Scientist: How does a small helical protein grip a surface where greasy isoleucines and leucines lie beside acidic and other polar side chains? That is the problem at this site on a DUF4303 domain-containing protein from Bacteroidota.

The target is: MKKKIPLQILKTLEPFLKEHSSMFEIVPQNEYLIKILDKDKNSDFYFVIEDFKTQSTLSVLVNRKPENDSTTKVIRKWTTIDSLKNDFQDWLNILQGYDNVKSIFDDVITEAFANDYYSEFEIIDEDAAVNPLKINQILLLDQHLENIQNNIDKYKTEENKLEIESILHEVIELRENLTKKSKKWVIKKLSFVWAKISKQGPIFIKDFLTEGNKHLIKESVKFVFEKGMDLLN

The starting minibinder, 78 residues long, is: MLSAETFRRIARMNDAQFNRWRVVAVAKYKVAVLAAAGGGLTPGELEQKAREYSASLKRRRVRTIQLMREHGDTEGLQ

The two are predicted to dock like this:
Amino acid sequence: MKKKIPLQILKTLEPFLKEHSSMFEIVPQNEYLIKILDKDKNSDFYFVIEDFKTQSTLSVLVNRKPENDSTTKVIRKWTTIDSLKNDFQDWLNILQGYDNVKSIFDDVITEAFANDYYSEFEIIDEDAAVNPLKINQILLLDQHLENIQNNIDKYKTEENKLEIESILHEVIELRENLTKKSKKWVIKKLSFVWAKISKQGPIFIKDFLTEGNKHLIKESVKFVFEKGMDLLN
Amino acid sequence: MLSAETFRRIARMNDAQFNRWRVVAVAKYKVAVLAAAGGGLTPGELEQKAREYSASLKRRRVRTIQLMREHGDTEGLQ
């Protein structure tokens, strides 16, 4: 349905697709001209171009959430094509701001463990924030995560039930995104999962985070270049 | 844990090829489980472990195909 959208709108948005595609998703639909969602699955933020009109210049009807960095509420307004670029950039800056702020809800101990695990991966590739993992790395990680997902319920008690459910949620989210997110995102998420498991105690570490398995995973994802080691494959 | 290369090869097999491979893999698994158990395993317990392992191989093959398709590594997939 590309040709139902004025070319000028498509050209205005094109640079953002090339530069910031990891932050948002264009959703297939037939209700509006363009529907753009925050890629964060826990977010209900969006940027929608509903309609256009042409009198002396091209204008677009923008419905976006949030309006600015001081609210989480929506705004729906007509804006000129010349302002569309700045409006979309402002929306992206808000999303980036949420990613950069420390959350007052974060568990400091879990965060410290996650940072330690992340540093142990020794990620050195400059494009790790952009490029996804290779298929063999994805398959190795998914097998590890599947073992956690299928077996961690055996350790659930009334005292730890919320923590175990939180780990399961994080594991499922990570597995759904192994092919879709950058190497850095995946390894940060994995480090957080490992931290949550470690916080549960020695039995969880023994059963899910053996030193051998952690070492194998760290070596597999450490390098950009192909390695001829059978253990990594 | 079986290697990523092994599961990529399994993903490219047709069902008949996979079933033949899986029979051999389960047989090897049963030998390894018996060796690790040191004689402390009943025949019924062994067969239960073998059935669970066989089912896990089927599930893992399906998941591997899914991930390969999502990644764009679709050469040879059914």

Colleague: All the structures and binding outcomes here are computed, not measured. The binder meets the target through its opening loop and its first and third helices. Any residue we number above 78 belongs to the target.

Scientist: The first step changes lysine 30 to arginine and histidine 71 to valine. Does that compromise recognition of the target?

Colleague: No, predicted recognition improves, and both replacements carry forward. In helix 3, His71 hydrogen-bonds to the Leu133 backbone and lies against Lys134, Ile135 and Ile138. Val71 instead rests on Ile135 and Thr179. A nonpolar group may suit that patch, but position 30 in helix 2, which makes no lasting contact, could also contribute.

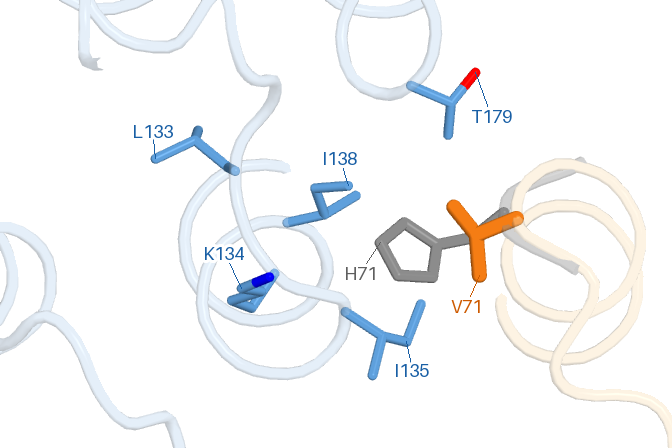
Histidine 71 to valine near Leu133, Ile135 and Thr179, with the old side chain gray, the new one orange and target residues blue. Each close-up shows one of several predicted models, with close polar atoms joined by dashes; the text counts only contacts that most of the models share.

Scientist: What's the effect of arginine 63 to glutamine with leucine 67 to phenylalanine?

Colleague: Negative, and heavily so in the prediction. In helix 3, Arg63 forms a salt bridge with Asp142 and hydrogen-bonds to the Arg175 backbone, while Leu67 nestles against Ile138, Leu139 and Asp142. The variant has no reliable placement on the target. Lost charge or added bulk could explain that.

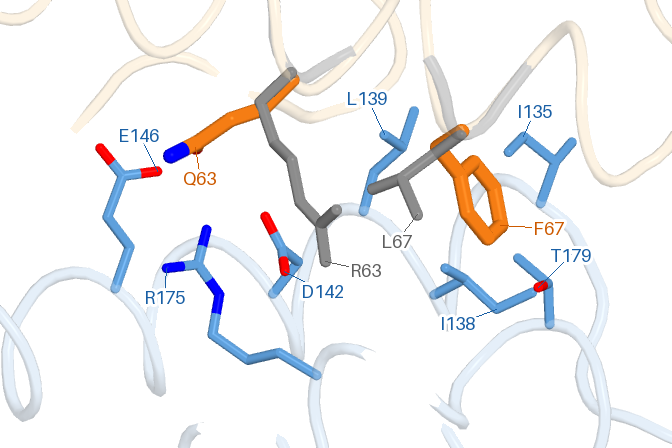
Arginine 63 to glutamine and leucine 67 to phenylalanine, overlaid on the earlier pose near Ile138, Leu139 and Asp142.

Scientist: What follows for binding from leucine 2 to phenylalanine, glutamate 5 to proline and arginine 60 to glutamate?

Colleague: Predicted binding becomes much weaker, with no dependable pose. Arg60 in helix 3 pairs with Asp142 and Glu146, which would probably repel a glutamate. Proline also removes Glu5's hydrogen bond to Asn136 and may distort helix 1. Leu2, in the loop, bonds to Gln143 through its backbone, so its side chain may matter less.

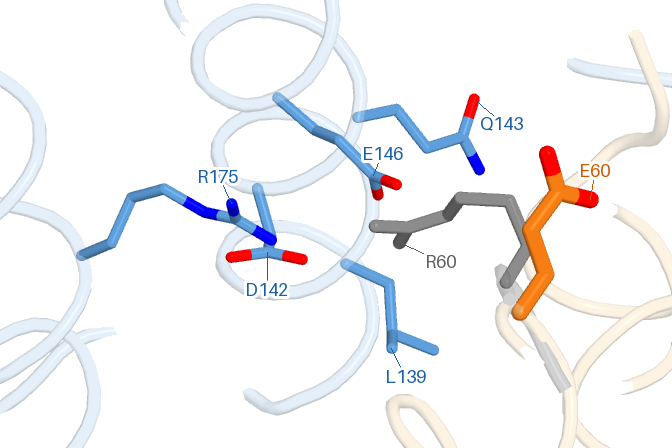
Arginine 60 to glutamate near Asp142, Glu146 and Arg175.

Scientist: With arginine 60 to glutamine and arginine 63 to glutamine, would binding be weaker or stronger than for the best design so far?

Colleague: Far weaker, the prediction says, and the placement becomes uncertain. Glutamine can hydrogen-bond but cannot form salt bridges. Both arginines sit near the target's positive Arg175, yet their attraction to the acids apparently outweighs that repulsion. This isolates the pair, though neither member alone.

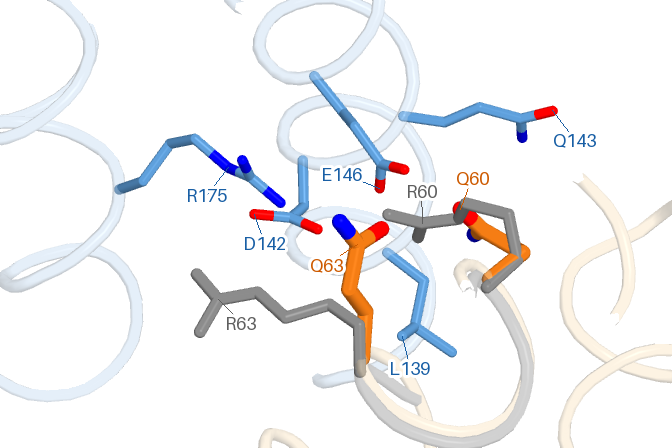
Arginine 60 to glutamine and arginine 63 to glutamine, overlaid on the earlier pose near Asp142, Glu146 and Arg175.

Scientist: Do phenylalanine 7 to histidine and valine 71 to alanine compromise recognition?

Colleague: No, predicted recognition is about the same, and neither is kept. Either ring at position 7, in helix 1, only grazes Gln143. Ala71 merely brushes Ile135, Ile138 and Thr179, but the binder's Asp73 now leans on Ile135, perhaps making up for valine's lost packing.

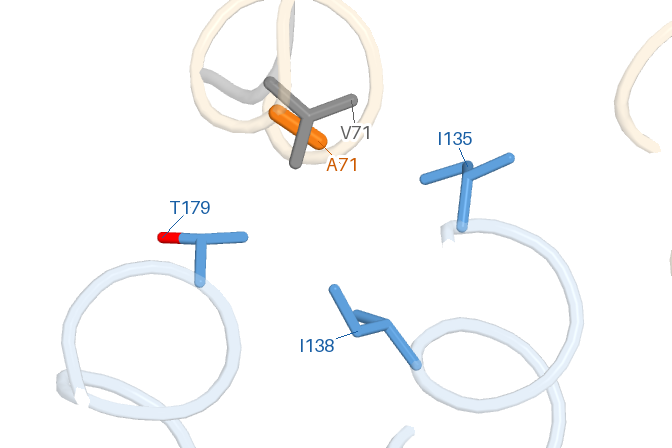
Valine 71 to alanine near Ile135, Ile138 and Thr179.

Scientist: What's the effect of phenylalanine 7 to leucine, threonine 64 to serine and valine 71 to tyrosine?

Colleague: Positive, as modelled, and all three stay. Leu7 settles against Leu139, while Ser64 in helix 3 loosens threonine's contact there. Tyr71 spreads across Lys134, Ile135 and Ile138. Met1 also reaches Asn213, although Ala4 leaves Leu139 and Glu5 loses its bond to Asn136. Better hydrophobic coverage is a plausible cause, but no single replacement can take the credit.

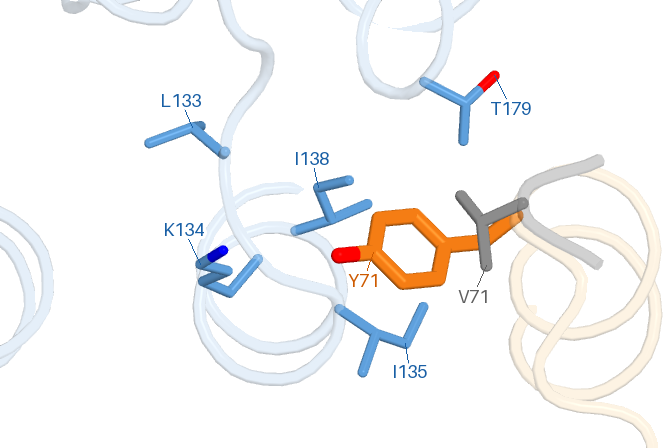
Valine 71 to tyrosine near Lys134, Ile135 and Ile138.

Scientist: What consequence do alanine 55 to valine and valine 62 to alanine have?

Colleague: Essentially none; predicted binding is unchanged, so they aren't adopted. Both lie in helix 3 without any lasting hold on the target, before or after. The binder's Arg59 gains contact with Glu146, to no evident benefit.

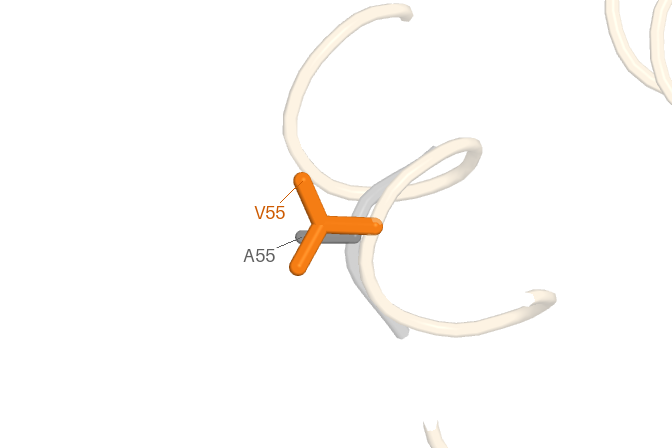
Alanine 55 to valine, with no target residue close enough to draw.

Scientist: Would methionine 1 to arginine with glutamate 70 to glutamine bind weaker or stronger?

Colleague: Weaker, by prediction. Met1 lies against Gln143, Asn213 and Leu216, whereas Arg1 only skims Gln143. In helix 3, Gln70 preserves glutamate's packing and hydrogen bond with Thr179. That points toward the loss of methionine's flexible, nonpolar chain, although removing the charge at 70 may also count.

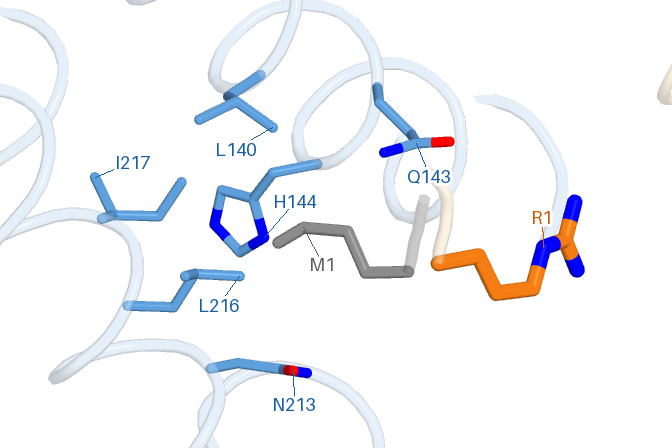
Methionine 1 to arginine near Gln143, Asn213 and Leu216.

Scientist: Is recognition compromised by leucine 2 to valine, arginine 60 to tyrosine and arginine 63 to asparagine?

Colleague: Yes, severely in the prediction, which finds no convincing pose. Valine still has the backbone that Leu2 offers Gln143. Tyrosine and asparagine, however, leave Asp142 without its positive partners, probably the same difficulty as with the two glutamines.

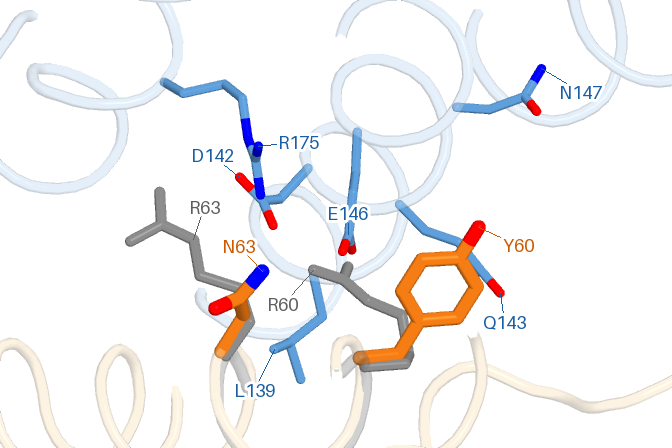
Arginine 60 to tyrosine and arginine 63 to asparagine, overlaid on the earlier pose near Asp142, Glu146 and Arg175.

Scientist: And the effect of leucine 2 to threonine with leucine 67 to arginine?

Colleague: Strongly negative, as computed, with no trustworthy placement. Arginine might seem suited to nearby Asp142, but Leu67 also covers Ile138 and Leu139, where burying a charge is probably costly. Threonine's share, at the loop's contact with Gln143, can't be separated out.

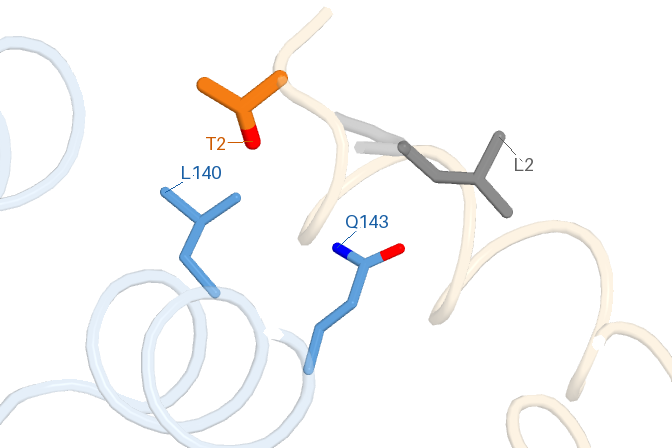
Leucine 2 to threonine, overlaid on the earlier pose near Leu140 and Gln143.

Scientist: What do valine 23 to proline and valine 33 to alanine do to binding?

Colleague: Predicted binding becomes stronger, and both join the best design so far. These helix 2 positions make no sustained target contact in either version, so the contacts don't explain the gain. A shift in the binder's own fold is only a guess.

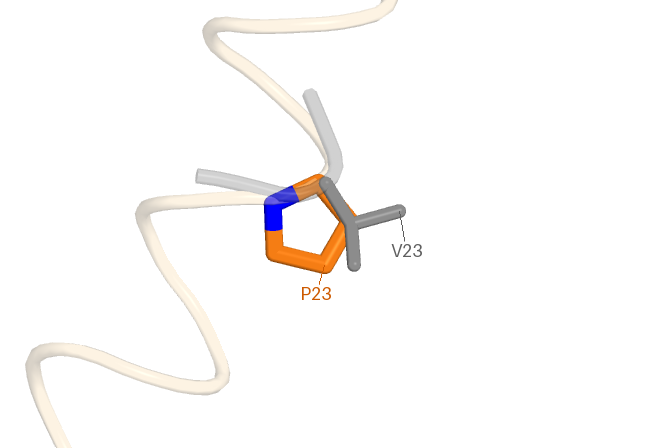
Valine 23 to proline, with no target residue close enough to draw.

Scientist: Weaker or stronger with leucine 2 to methionine, arginine 59 to histidine and arginine 63 to histidine?

Colleague: Much weaker, the model suggests. Met2 keeps the backbone bond to Gln143. Arg59's salt bridge to Glu146 fades to a glancing touch, and His63 trades Asp142 and the Arg175 backbone for a hydrogen bond to Glu146. Shorter and mostly neutral, histidine seems a poor substitute beside these acids.

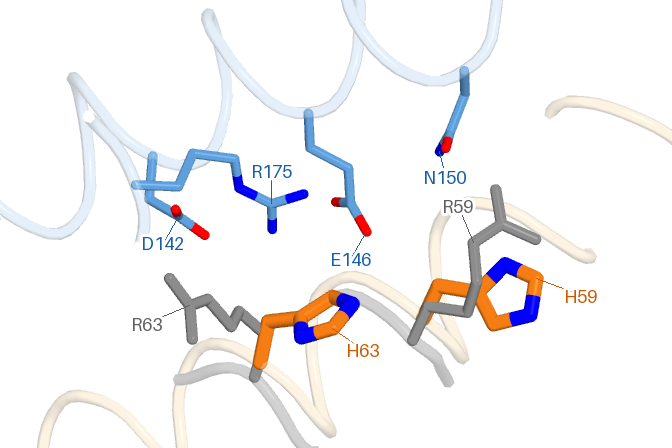
Arginine 59 to histidine and arginine 63 to histidine near Asp142, Glu146 and Arg175.

Scientist: Do alanine 4 to lysine and leucine 67 to tyrosine compromise recognition?

Colleague: Yes, predicted recognition suffers badly, and the binder has no clear position. Ala4 in helix 1 sits against Asn136 and Leu140, where a long charged chain may not fit. Tyrosine could crowd Leu67's place on Ile138 and Leu139, as phenylalanine might have.

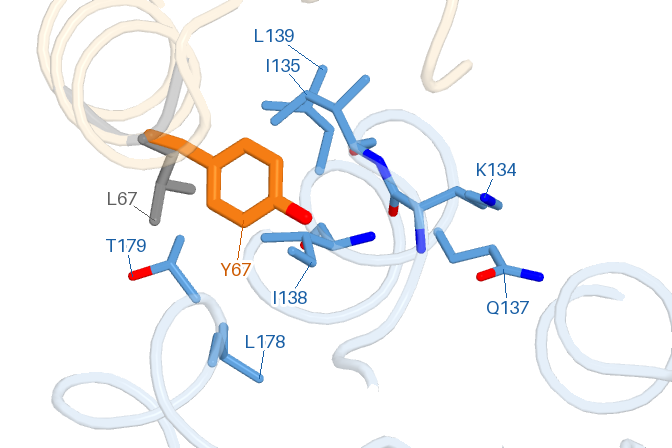
Leucine 67 to tyrosine, overlaid on the earlier pose near Ile135, Ile138 and Leu139.

Scientist: What's the effect of leucine 7 to glycine, arginine 60 to glutamate and arginine 63 to lysine?

Colleague: Sharply negative in the prediction, without a credible pose. Glycine removes the side chain covering Leu139 and tends to loosen helices, while Glu60 would face Asp142 and Glu146. Lys63 keeps a positive charge, but in this company we can't tell whether it could replace arginine.

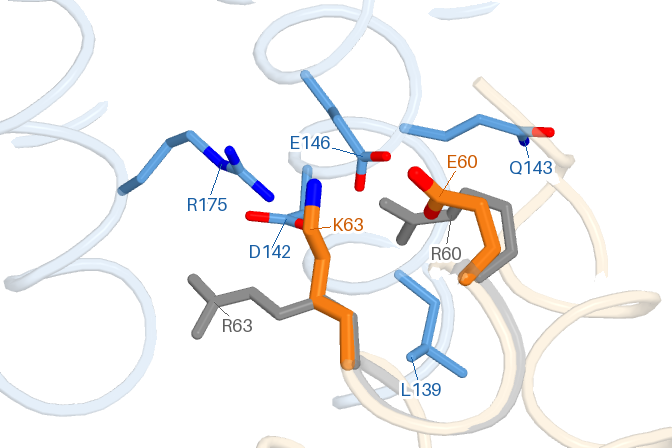
Arginine 60 to glutamate and arginine 63 to lysine, overlaid on the earlier pose near Asp142, Glu146 and Arg175.

Scientist: What consequence do arginine 8 to phenylalanine and glutamate 70 to arginine have?

Colleague: Modelled binding becomes weaker. Arg8 in helix 1 hydrogen-bonds to Asn136 and rests on Leu139. Phe8 lies against both, and Ile135, but cannot make that bond. Arg70 stays on Thr179, swapping its hydrogen bond for a salt bridge with Glu176. Leu7 and Tyr71 gain contacts too, so the lost hydrogen bonds may outweigh all these additions.

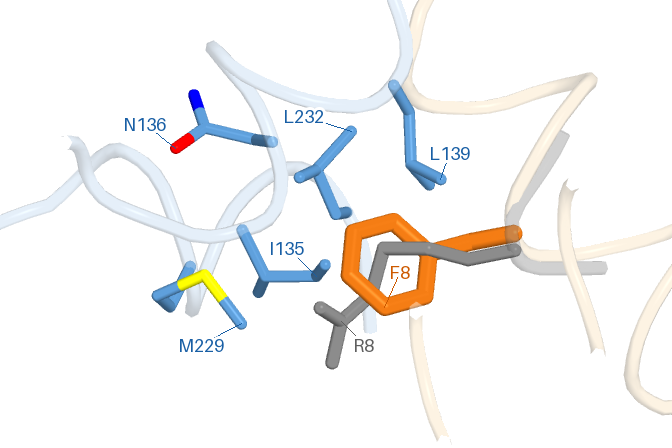
Arginine 8 to phenylalanine near Ile135, Asn136 and Leu139.

Scientist: Would arginine 8 to serine with glutamate 70 to phenylalanine bind weaker or stronger?

Colleague: Weaker, on this prediction. Ser8 scarcely reaches Asn136 and Leu139, and Phe70 touches Thr179 without hydrogen-bonding. Leu7 and Tyr71 again add contacts, while Arg59 loses its salt bridge. The same two hydrogen bonds vanish as in the previous step, suggesting that at least one matters.

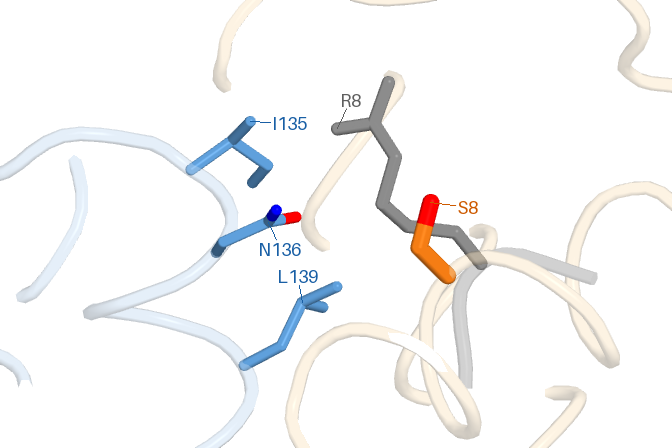
Arginine 8 to serine near Ile135, Asn136 and Leu139.

Scientist: Is recognition compromised by methionine 68 to proline, glutamate 70 to alanine and tyrosine 71 to arginine?

Colleague: Yes, greatly, as predicted, and no pose stands out. Proline removes Met68's contact with Ile135 and may kink helix 3. Alanine cannot hydrogen-bond to Thr179 as glutamate does, and arginine would bring positive charge toward Lys134. Any of these could contribute.

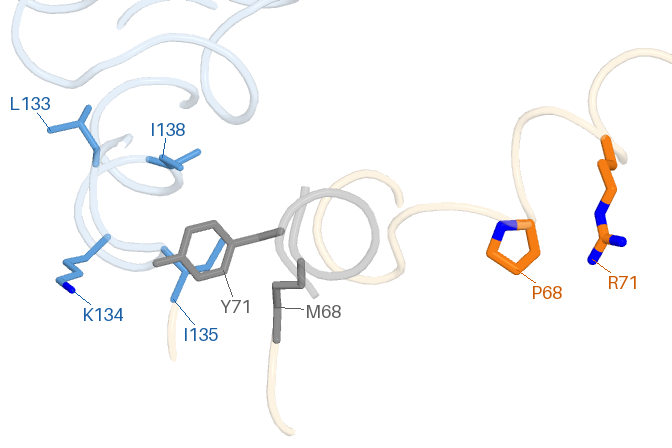
Methionine 68 to proline and tyrosine 71 to arginine, overlaid on the earlier pose near Lys134, Ile135 and Ile138.

Scientist: What's the effect of arginine 63 to tyrosine with tyrosine 71 to glutamine?

Colleague: Very negative, by computation, with the placement unresolved. Tyr63 cannot supply the salt bridge to Asp142, and Gln71 offers the isoleucines less nonpolar surface. Since an alanine was tolerated at 71 earlier, I suspect position 63 more.

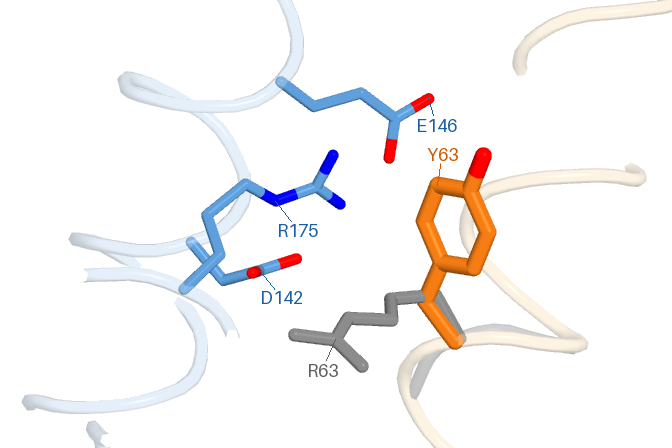
Arginine 63 to tyrosine, overlaid on the earlier pose near Asp142, Glu146 and Arg175.

Scientist: Which design is best overall?

Colleague: The one from the eleventh step, with Leu7, Pro23, Arg30, Ala33, Ser64 and Tyr71. It has a confidently modelled interface and is predicted to bind far better than the start.

Its sequence is: MLSAETLRRIARMNDAQFNRWRPVAVAKYRVAALAAAGGGLTPGELEQKAREYSASLKRRRVRSIQLMREYGDTEGLQ

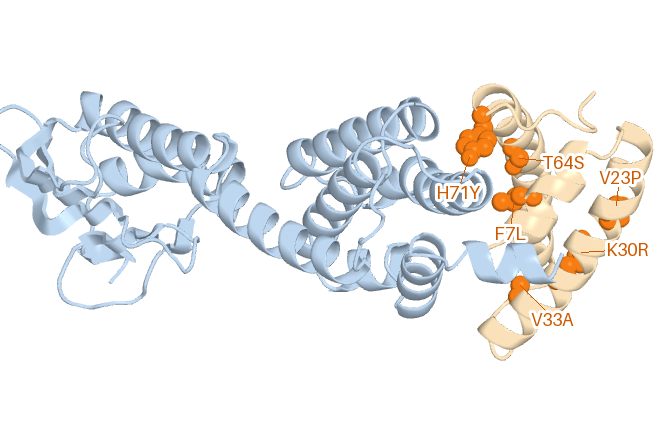
The whole final complex, with the target pale blue, the binder pale orange and side chains that differ from the start as orange spheres.

Scientist: So what does this target want from a binder?

Colleague: The predictions favor arginines at 60 and 63 facing the acidic Asp142 and Glu146 patch, supported by Arg59. Beside them, they favor nonpolar cover for Ile135, Ile138 and Leu139 from Leu67, Leu7, Met68 and Tyr71, although position 71 accepts some variety. Around the edge, they favor Met1 against Leu216, a small Ala4, Leu2's backbone at Gln143, and hydrogen bonds from Arg8 to Asn136 and Glu70 to Thr179.

Because replacements come in groups, each individual role remains an inference. Still, the predictions argue against neutralizing the arginine pair, an acid at 60, a ring or charge at 67, and proline within the contacting helices.